How does a small protein grip a site that is part greasy side chain and part bare backbone? This one, on a DUF5678 domain-containing protein from Planctomycetota, offered exposed strand edges, hydrophobic patches and a run of glycines, with charged residues scattered around them.

The target sequence: MNMQEFLKNRQQFCPDELAKYAGKFVAWSPDGSRILASDDDEFRLDATIKASGHDPADVLVSFVPYPDEVILGGGGIVE

The starting 71-residue minibinder: SDYVTKLINIPLKDSLEMQRKAGSDEELNELVVPYMNDYIKKELPGYRRLEMTFYLKPSGAIRAEILLKKQ

Structure prediction before any mutation:
């Protein structure tokens, strides 16, 4: 996986479309451009990823925050 | 892939304590960073942290989303 490409594409994902997944775990395509699966249960998401023909080990997962959660910042990216 | 994302819920007590000490969101972030780095060192040995994002819940609890690479 190309992490630079993944992060760039994920950052560009439409915010309004992403907001539809609020409160769910989402599985990203390896290039970060598409959501392959979603589920509110992290363990069930692995099964959904497998059922869609992907290996969960090759897929990164994010949690989409609820609209009433506030982003504080973070630790930054470390090489 | 050696990359993994982990979601860590910081206990409400610790979350509120850091909020009480901080005078701003920037100061709060500066307290949460070392808290989570220590957690990663103790609980996730063998991983290198690439990115962390912190979210504040309405309850006052803080959730960290951590992008990691296995070493």
């Amino acid at each position: 996986m190309n992490m630079q490409e993944f992060l760039k594409n994920r950052q560009q994902f439409c915010p309004d479309e992403l907001a539809k997944y609020a409160g769910k775990f989402v599985a990203w395509s390896p290039d970060g451009s598409r959501i392959l699966a979603s589920d509110d249960d992290e363990f069930r998401l692995d099964a959904t990823i497998k059922a869609s023909g992907h290996d969960p080990a090759d897929v990164l997962v994010s949690f989409v925050p609820y609209p009433d959660e506030v982003i504080l910042g973070g630790g930054g990216i470390v090489e | 892939s050696d990359y993994v994302t982990k979601l860590i819920n910081i206990p409400l007590k610790d979350s509120l304590e850091m909020q009480r000490k901080a005078g701003s969101d920037e100061e709060l972030n500066e307290l949460v960073v070392p808290y989570m780095n220590d957690y990663i060192k103790k609980e996730l040995p063998g991983y290198r942290r690439l990115e962390m994002t912190f979210y504040l819940k309405p309850s006052g609890a803080i959730r960290a989303e951590i992008l990691l690479k296995k070493q």

Every structure here was computed, and each verdict on binding came from assessing those models, with nothing measured. All substitutions were in the binder, each design was built on the current lead, and the starting sequence held that role first.

The first design was Leu56Tyr, in the binder's second strand, where leucine paired backbones with target Val70 and rested against target Leu72. The variant's predicted affinity sank far below the current lead's. No reliable bound arrangement emerged, perhaps because a rigid ring fitted poorly beside the paired strands.

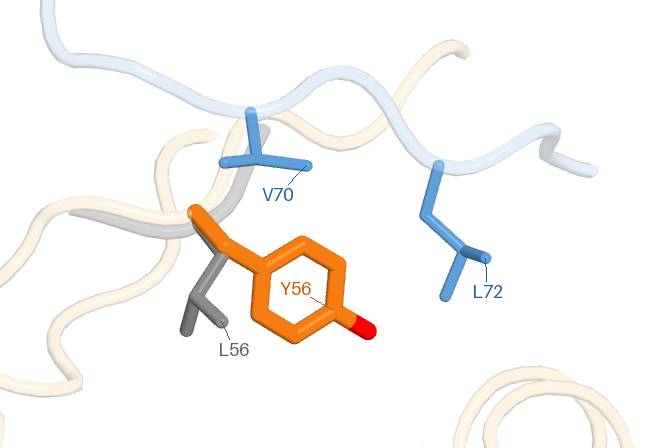
Leu56Tyr beside target Val70 and Leu72, with the old side chain gray, the new one orange and target residues blue. In every panel, a dashed line is a polar contact in that particular model; the description keeps to bonds found in a majority of the models.

Leu44Met changed a loop residue that had no consistent contact with the target. Taken on its own, it appeared roughly neutral for predicted binding. Methionine stayed off the interface too, and leucine was kept.

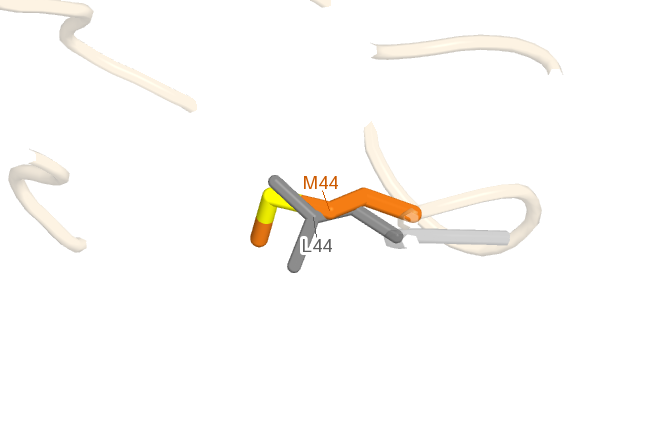
Leu44Met, with no target residue near enough to draw.

The next design combined Leu56Met, beside target Val70 and Leu72, with Glu65Asn, in the third strand, where glutamate lay against target Ser62. With both in place, the binder was predicted to underperform the current lead. Methionine kept leucine's contacts, asparagine hydrogen-bonded to the backbone of target Phe63, and binder Asn29 left target Gly73. Neither substitution could be blamed individually.

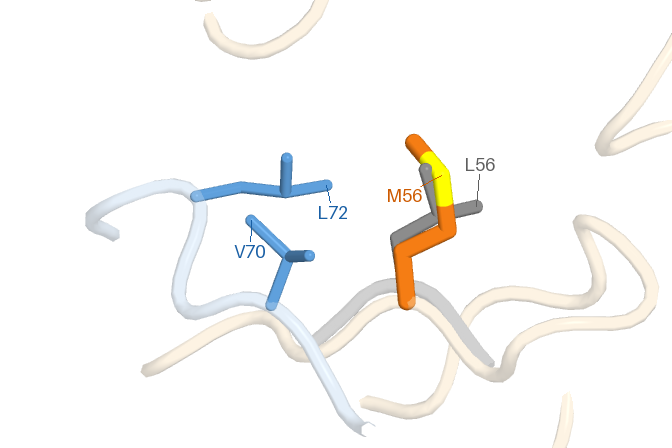
Leu56Met with target Val70 and Leu72.

Leu31Ile altered a second-helix residue with no lasting hold on the target. Predicted affinity stayed about level with the current lead's. Isoleucine made no steady contact either, although binder Asn29 gained packing on target Gly74. The substitution was not carried forward.

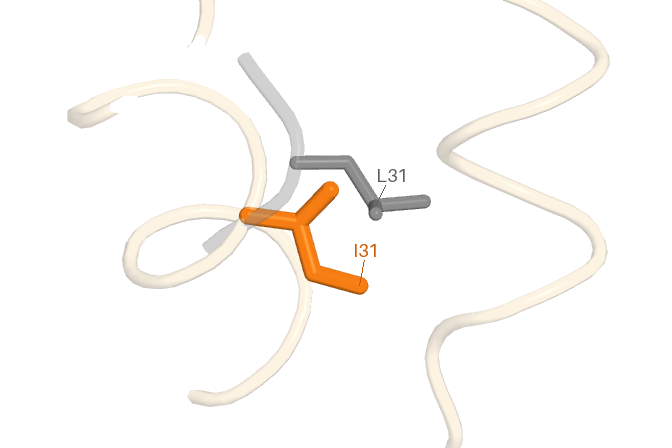
Leu31Ile, with no target residue in drawing range.

Arg49Glu and Tyr55Lys came together in the second strand. The arginine had hydrogen-bonded to the backbone of target Gly75, and the tyrosine had covered target Pro65 and Ile71. The pair appeared to disfavor binding in the prediction, and the complex could not be modelled with confidence. Losing either a hydrogen-bond donor or an aromatic cover could have been responsible.

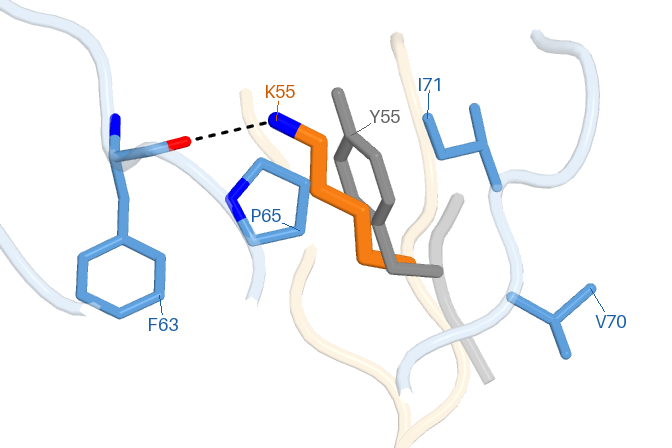
Tyr55Lys with target Phe63, Pro65, Val70 and Ile71.

Tyr3Lys replaced a first-strand ring that nestled against target Met1, Met3 and Leu60. With lysine in place, the binder was predicted to fall far short of the current lead. No trustworthy placement was found. A thin, charged side chain was probably a poor partner for that greasy patch.

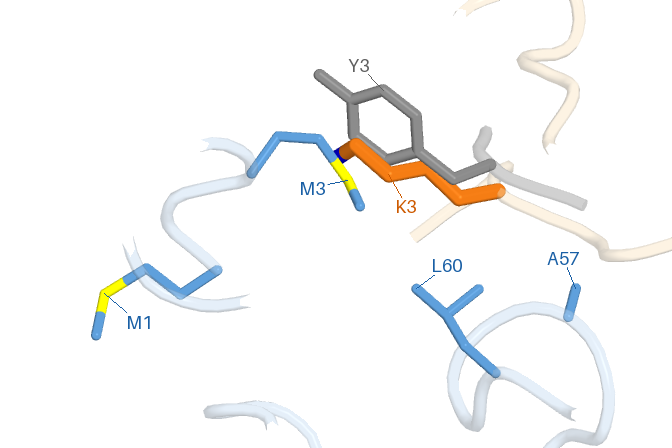
Tyr3Lys with target Met1, Met3, Ala57 and Leu60.

Arg63Lys changed a third-strand residue that lay on target Phe63 and formed a salt bridge with target Glu69. Predicted affinity dropped below the current lead's. Lysine kept the salt bridge but lost the ring contact, while binder Leu67 reached target Met3. Charge alone seemed insufficient, as arginine's flat guanidinium group can also lie against an aromatic ring.

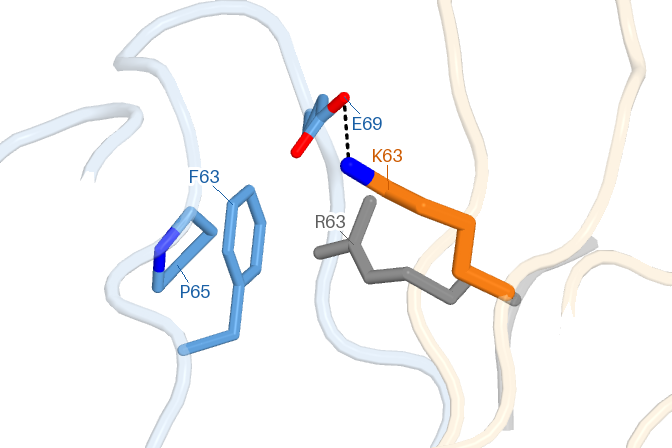
Arg63Lys with target Phe63, Pro65 and Glu69.

Phe54Met was paired with Leu56Phe. Binder Phe54 had made backbone hydrogen bonds with target Leu72 and Gly73 and packed against Leu72 and Gly74, while binder Leu56 adjoined target Val70 and Leu72. Together, the substitutions appeared to strongly disfavor modelled binding. No convincing complex formed. A ring at 56 echoed Leu56Tyr, but the loss of Phe54 could also have mattered.

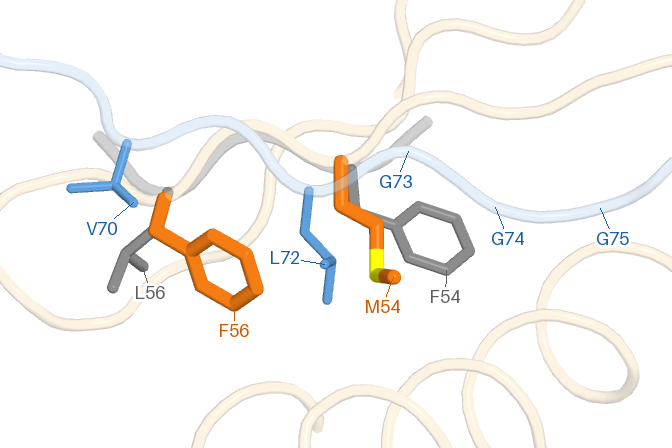
Phe54Met and Leu56Phe along target Val70, Leu72 and Gly73 to Gly75.

Asp25Tyr changed a second-helix residue that only grazed target Leu72. With tyrosine in place, the binder was predicted to outbind the current lead, and it took over that role. The ring settled on target Val70 and Leu72, and binder Asn29 shifted its packing from target Gly73 to Leu72 and Gly74. The gain probably came from covering hydrophobic surface that a short carboxylate could not use.

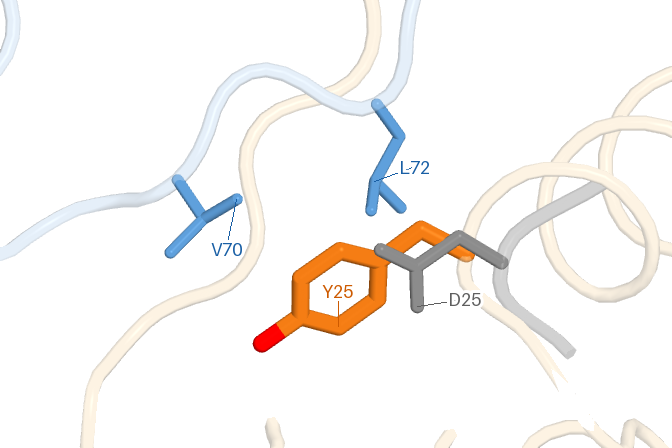
Asp25Tyr with target Val70 and Leu72.

Phe54Ile and Glu65Arg followed. The phenylalanine had lain along target Leu72 to Gly74, and the glutamate had touched target Ser62 and hydrogen-bonded to the backbone of target Phe63. Predicted affinity sank far below the current lead's, with no dependable bound structure. The lost ring and the reversed charge were both plausible causes.

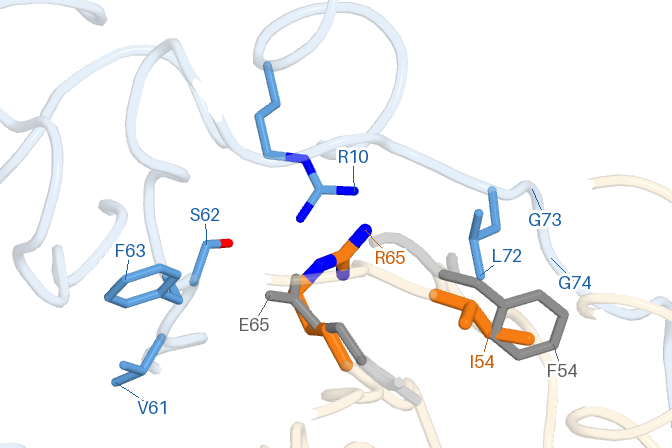
Phe54Ile and Glu65Arg with target Arg10, Val61 to Phe63 and Leu72 to Gly74.

Arg48His replaced a second-strand residue hydrogen-bonded to the backbone of target Glu79. By itself, it appeared about neutral for computed binding. Histidine leaned on target Val78 instead, and binder Leu67 picked up target Met3, so the gains may have offset the loss. Arginine stayed.

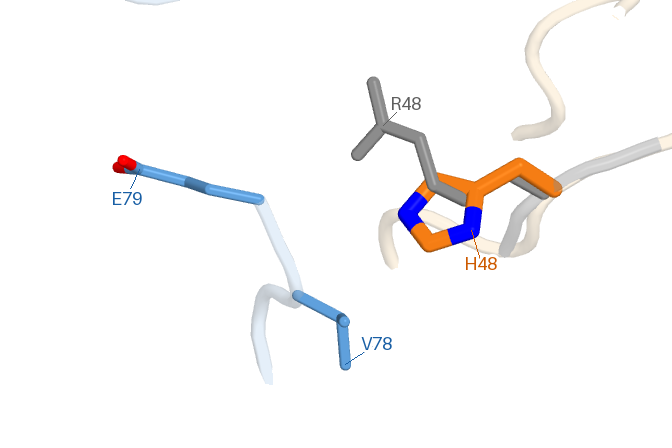
Arg48His with target Val78 and Glu79.

Leu56His returned to the leucine that paired with target Val70 and touched target Leu72. With histidine in place, the binder was predicted to underperform the current lead badly. Both contacts survived, so they did not explain the drop. Elsewhere, binder Leu67 gained target Met3, but binder Asn29 lost packing on target Gly74 and binder Glu65 lost its bond to target Phe63. Rings at 56 seemed a poor fit generally.

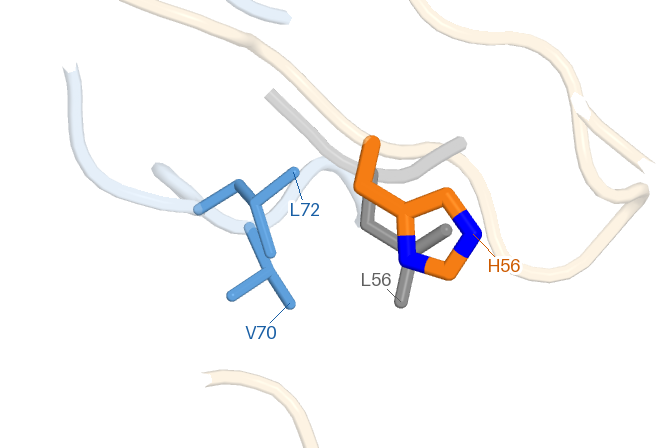
Leu56His with target Val70 and Leu72.

Leu50Tyr and Glu51Leu changed neighbors in the second strand. The leucine had only brushed the target's tail, Gly76 to Glu79, while the glutamate had formed a salt bridge with target Arg10 and touched target Ile77. Predicted affinity rose above the current lead's, and both were carried forward. Tyrosine packed against target Met3, Leu7, Ile77 and Glu79 and paired backbones with Val78. The new leucine met target Leu7 and Gly76, and binder Leu67 reached target Met3. Added burial apparently outweighed the lost salt bridge, though the credit could not be divided.

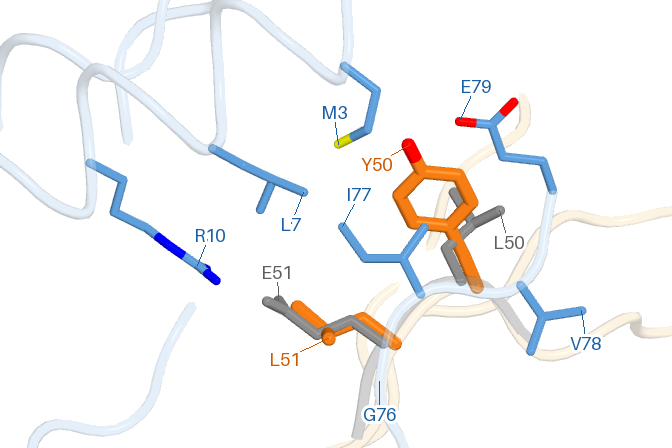
Leu50Tyr and Glu51Leu with target Met3, Leu7, Arg10 and Gly76 to Glu79.

Arg63Val revisited the arginine touching target Phe63 and Glu69. Taken on its own, it appeared to strongly disfavor predicted binding. Valine held neither contact, presumably being too short as well as uncharged, consistent with its larger penalty than lysine's.

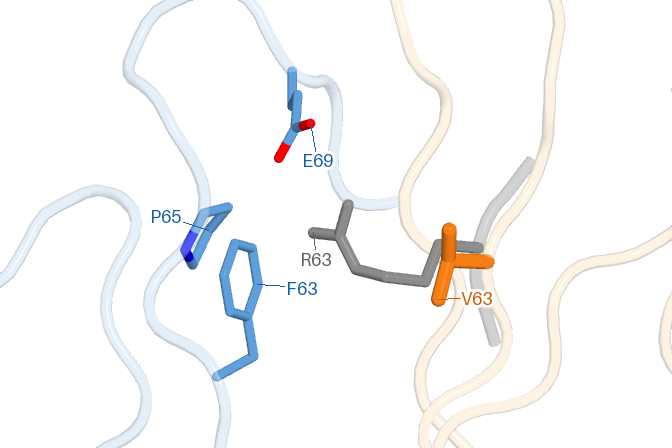
Arg63Val with target Phe63, Pro65 and Glu69.

Leu7Phe enlarged a first-strand binder residue that rested on target Phe25 and Phe63. With phenylalanine in place, the binder was predicted to outbind the current lead, and replaced it. The ring kept both partners and added target Glu42, Val61 and Ser62, suggesting that it filled an aromatic pocket more completely. Binder Tyr55 also engaged target Phe63 and binder Val33 reached target Gly74, although backbone bonds to target Ala57 and Gly75 and binder Asn29's packing on Gly74 were lost.

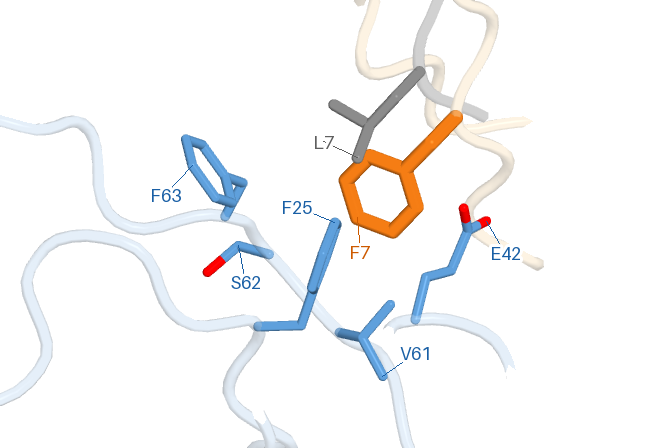
Leu7Phe with target Phe25, Glu42, Val61, Ser62 and Phe63.

Thr5Leu came with Pro58Tyr. The first-strand threonine had touched target Val61 and hydrogen-bonded to its backbone, and the loop proline had sat against target Asp68. Predicted affinity fell far below the current lead's, and no credible docking resulted. Leucine lacks threonine's hydroxyl and tyrosine lacks proline's backbone constraint, so either could have hurt.

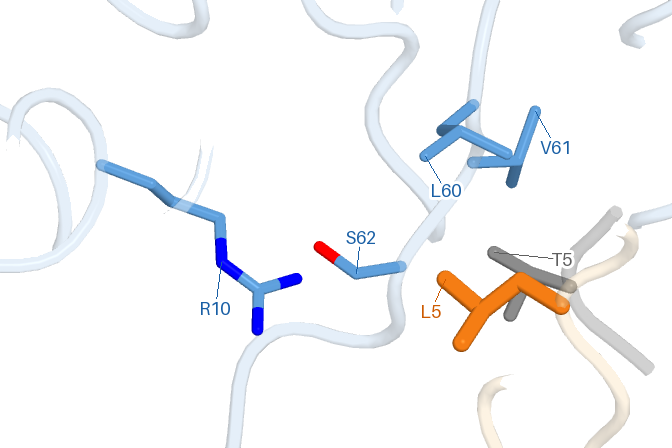
Thr5Leu with target Arg10, Leu60, Val61 and Ser62.

Tyr25Asp restored the original residue where the ring had covered target Val70 and Leu72. On its own, the reversal appeared to disfavor modelled binding. Aspartate touched only Leu72, and binder Asn29's renewed packing on target Gly73 and Gly74 did not compensate. This supported the value of hydrophobic cover here.

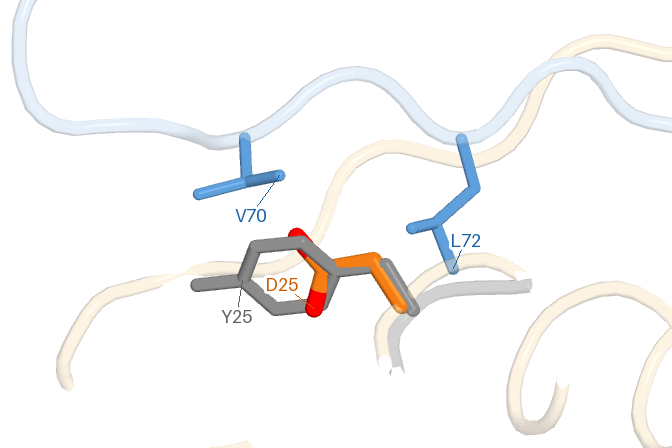
Tyr25Asp with target Val70 and Leu72.

Tyr50Lys was combined with Arg63Asn. In the current lead, the tyrosine touched target Met3 and Ile77 and paired with Val78, while the arginine lay on target Phe63. With both substitutions in place, the binder was predicted to underperform it by a wide margin. Lysine made only a backbone pairing with target Ile77, and asparagine had no stable contact. Binder Arg48 lost target Glu79, though binder Tyr3 gained target Met1. Lost packing at either position could have explained the result.

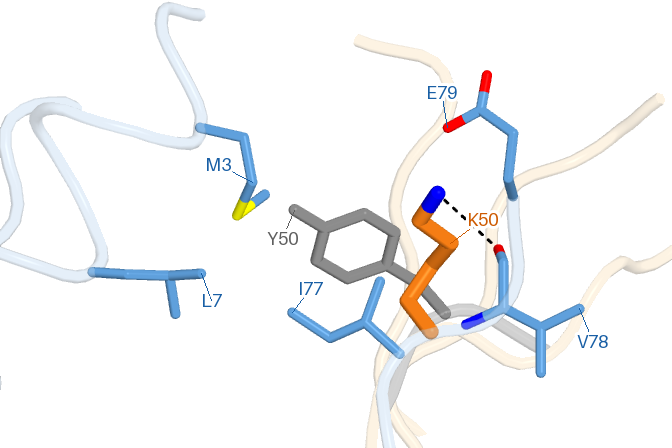
Tyr50Lys with target Met3, Leu7, Ile77, Val78 and Glu79.

The best design overall carried Leu7Phe, Asp25Tyr, Leu50Tyr and Glu51Leu. It was predicted to bind far better than the start, with a confidently modelled interface.

Its sequence: SDYVTKFINIPLKDSLEMQRKAGSYEELNELVVPYMNDYIKKELPGYRRYLMTFYLKPSGAIRAEILLKKQ

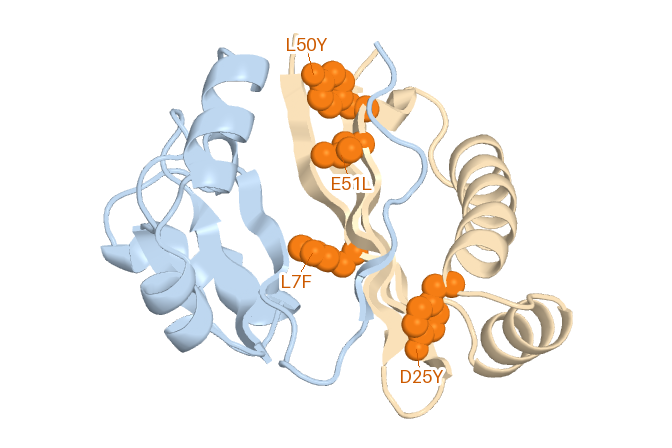
The final complex, with the target pale blue, the binder pale orange and side chains that differ from the start as orange spheres.

For this target, the predictions favored backbone pairing surrounded by hydrophobic cover. Binder Tyr50, Phe54 and Leu56 paired with target Val78, Leu72 and Val70. Aromatic side chains suited binder position 3 against target Met3 and Leu60, position 7 against target Phe25 and Phe63, and position 25 over target Val70 and Leu72. Tyr50 with Leu51 suited the surface between the target's first helix and its tail. Position 56 did best with leucine, and position 63 with an arginine that reached target Phe63.

The predictions argued against rings at binder position 56, lysine at 3, aspartate at 25 and shorter side chains at 63. Binder Thr5, Arg49, Phe54, Tyr55, Pro58 and Glu65 looked worth keeping, though they were only changed in pairs. The conservative swaps at 31 and 44, off the interface, and histidine at 48 made little predicted difference.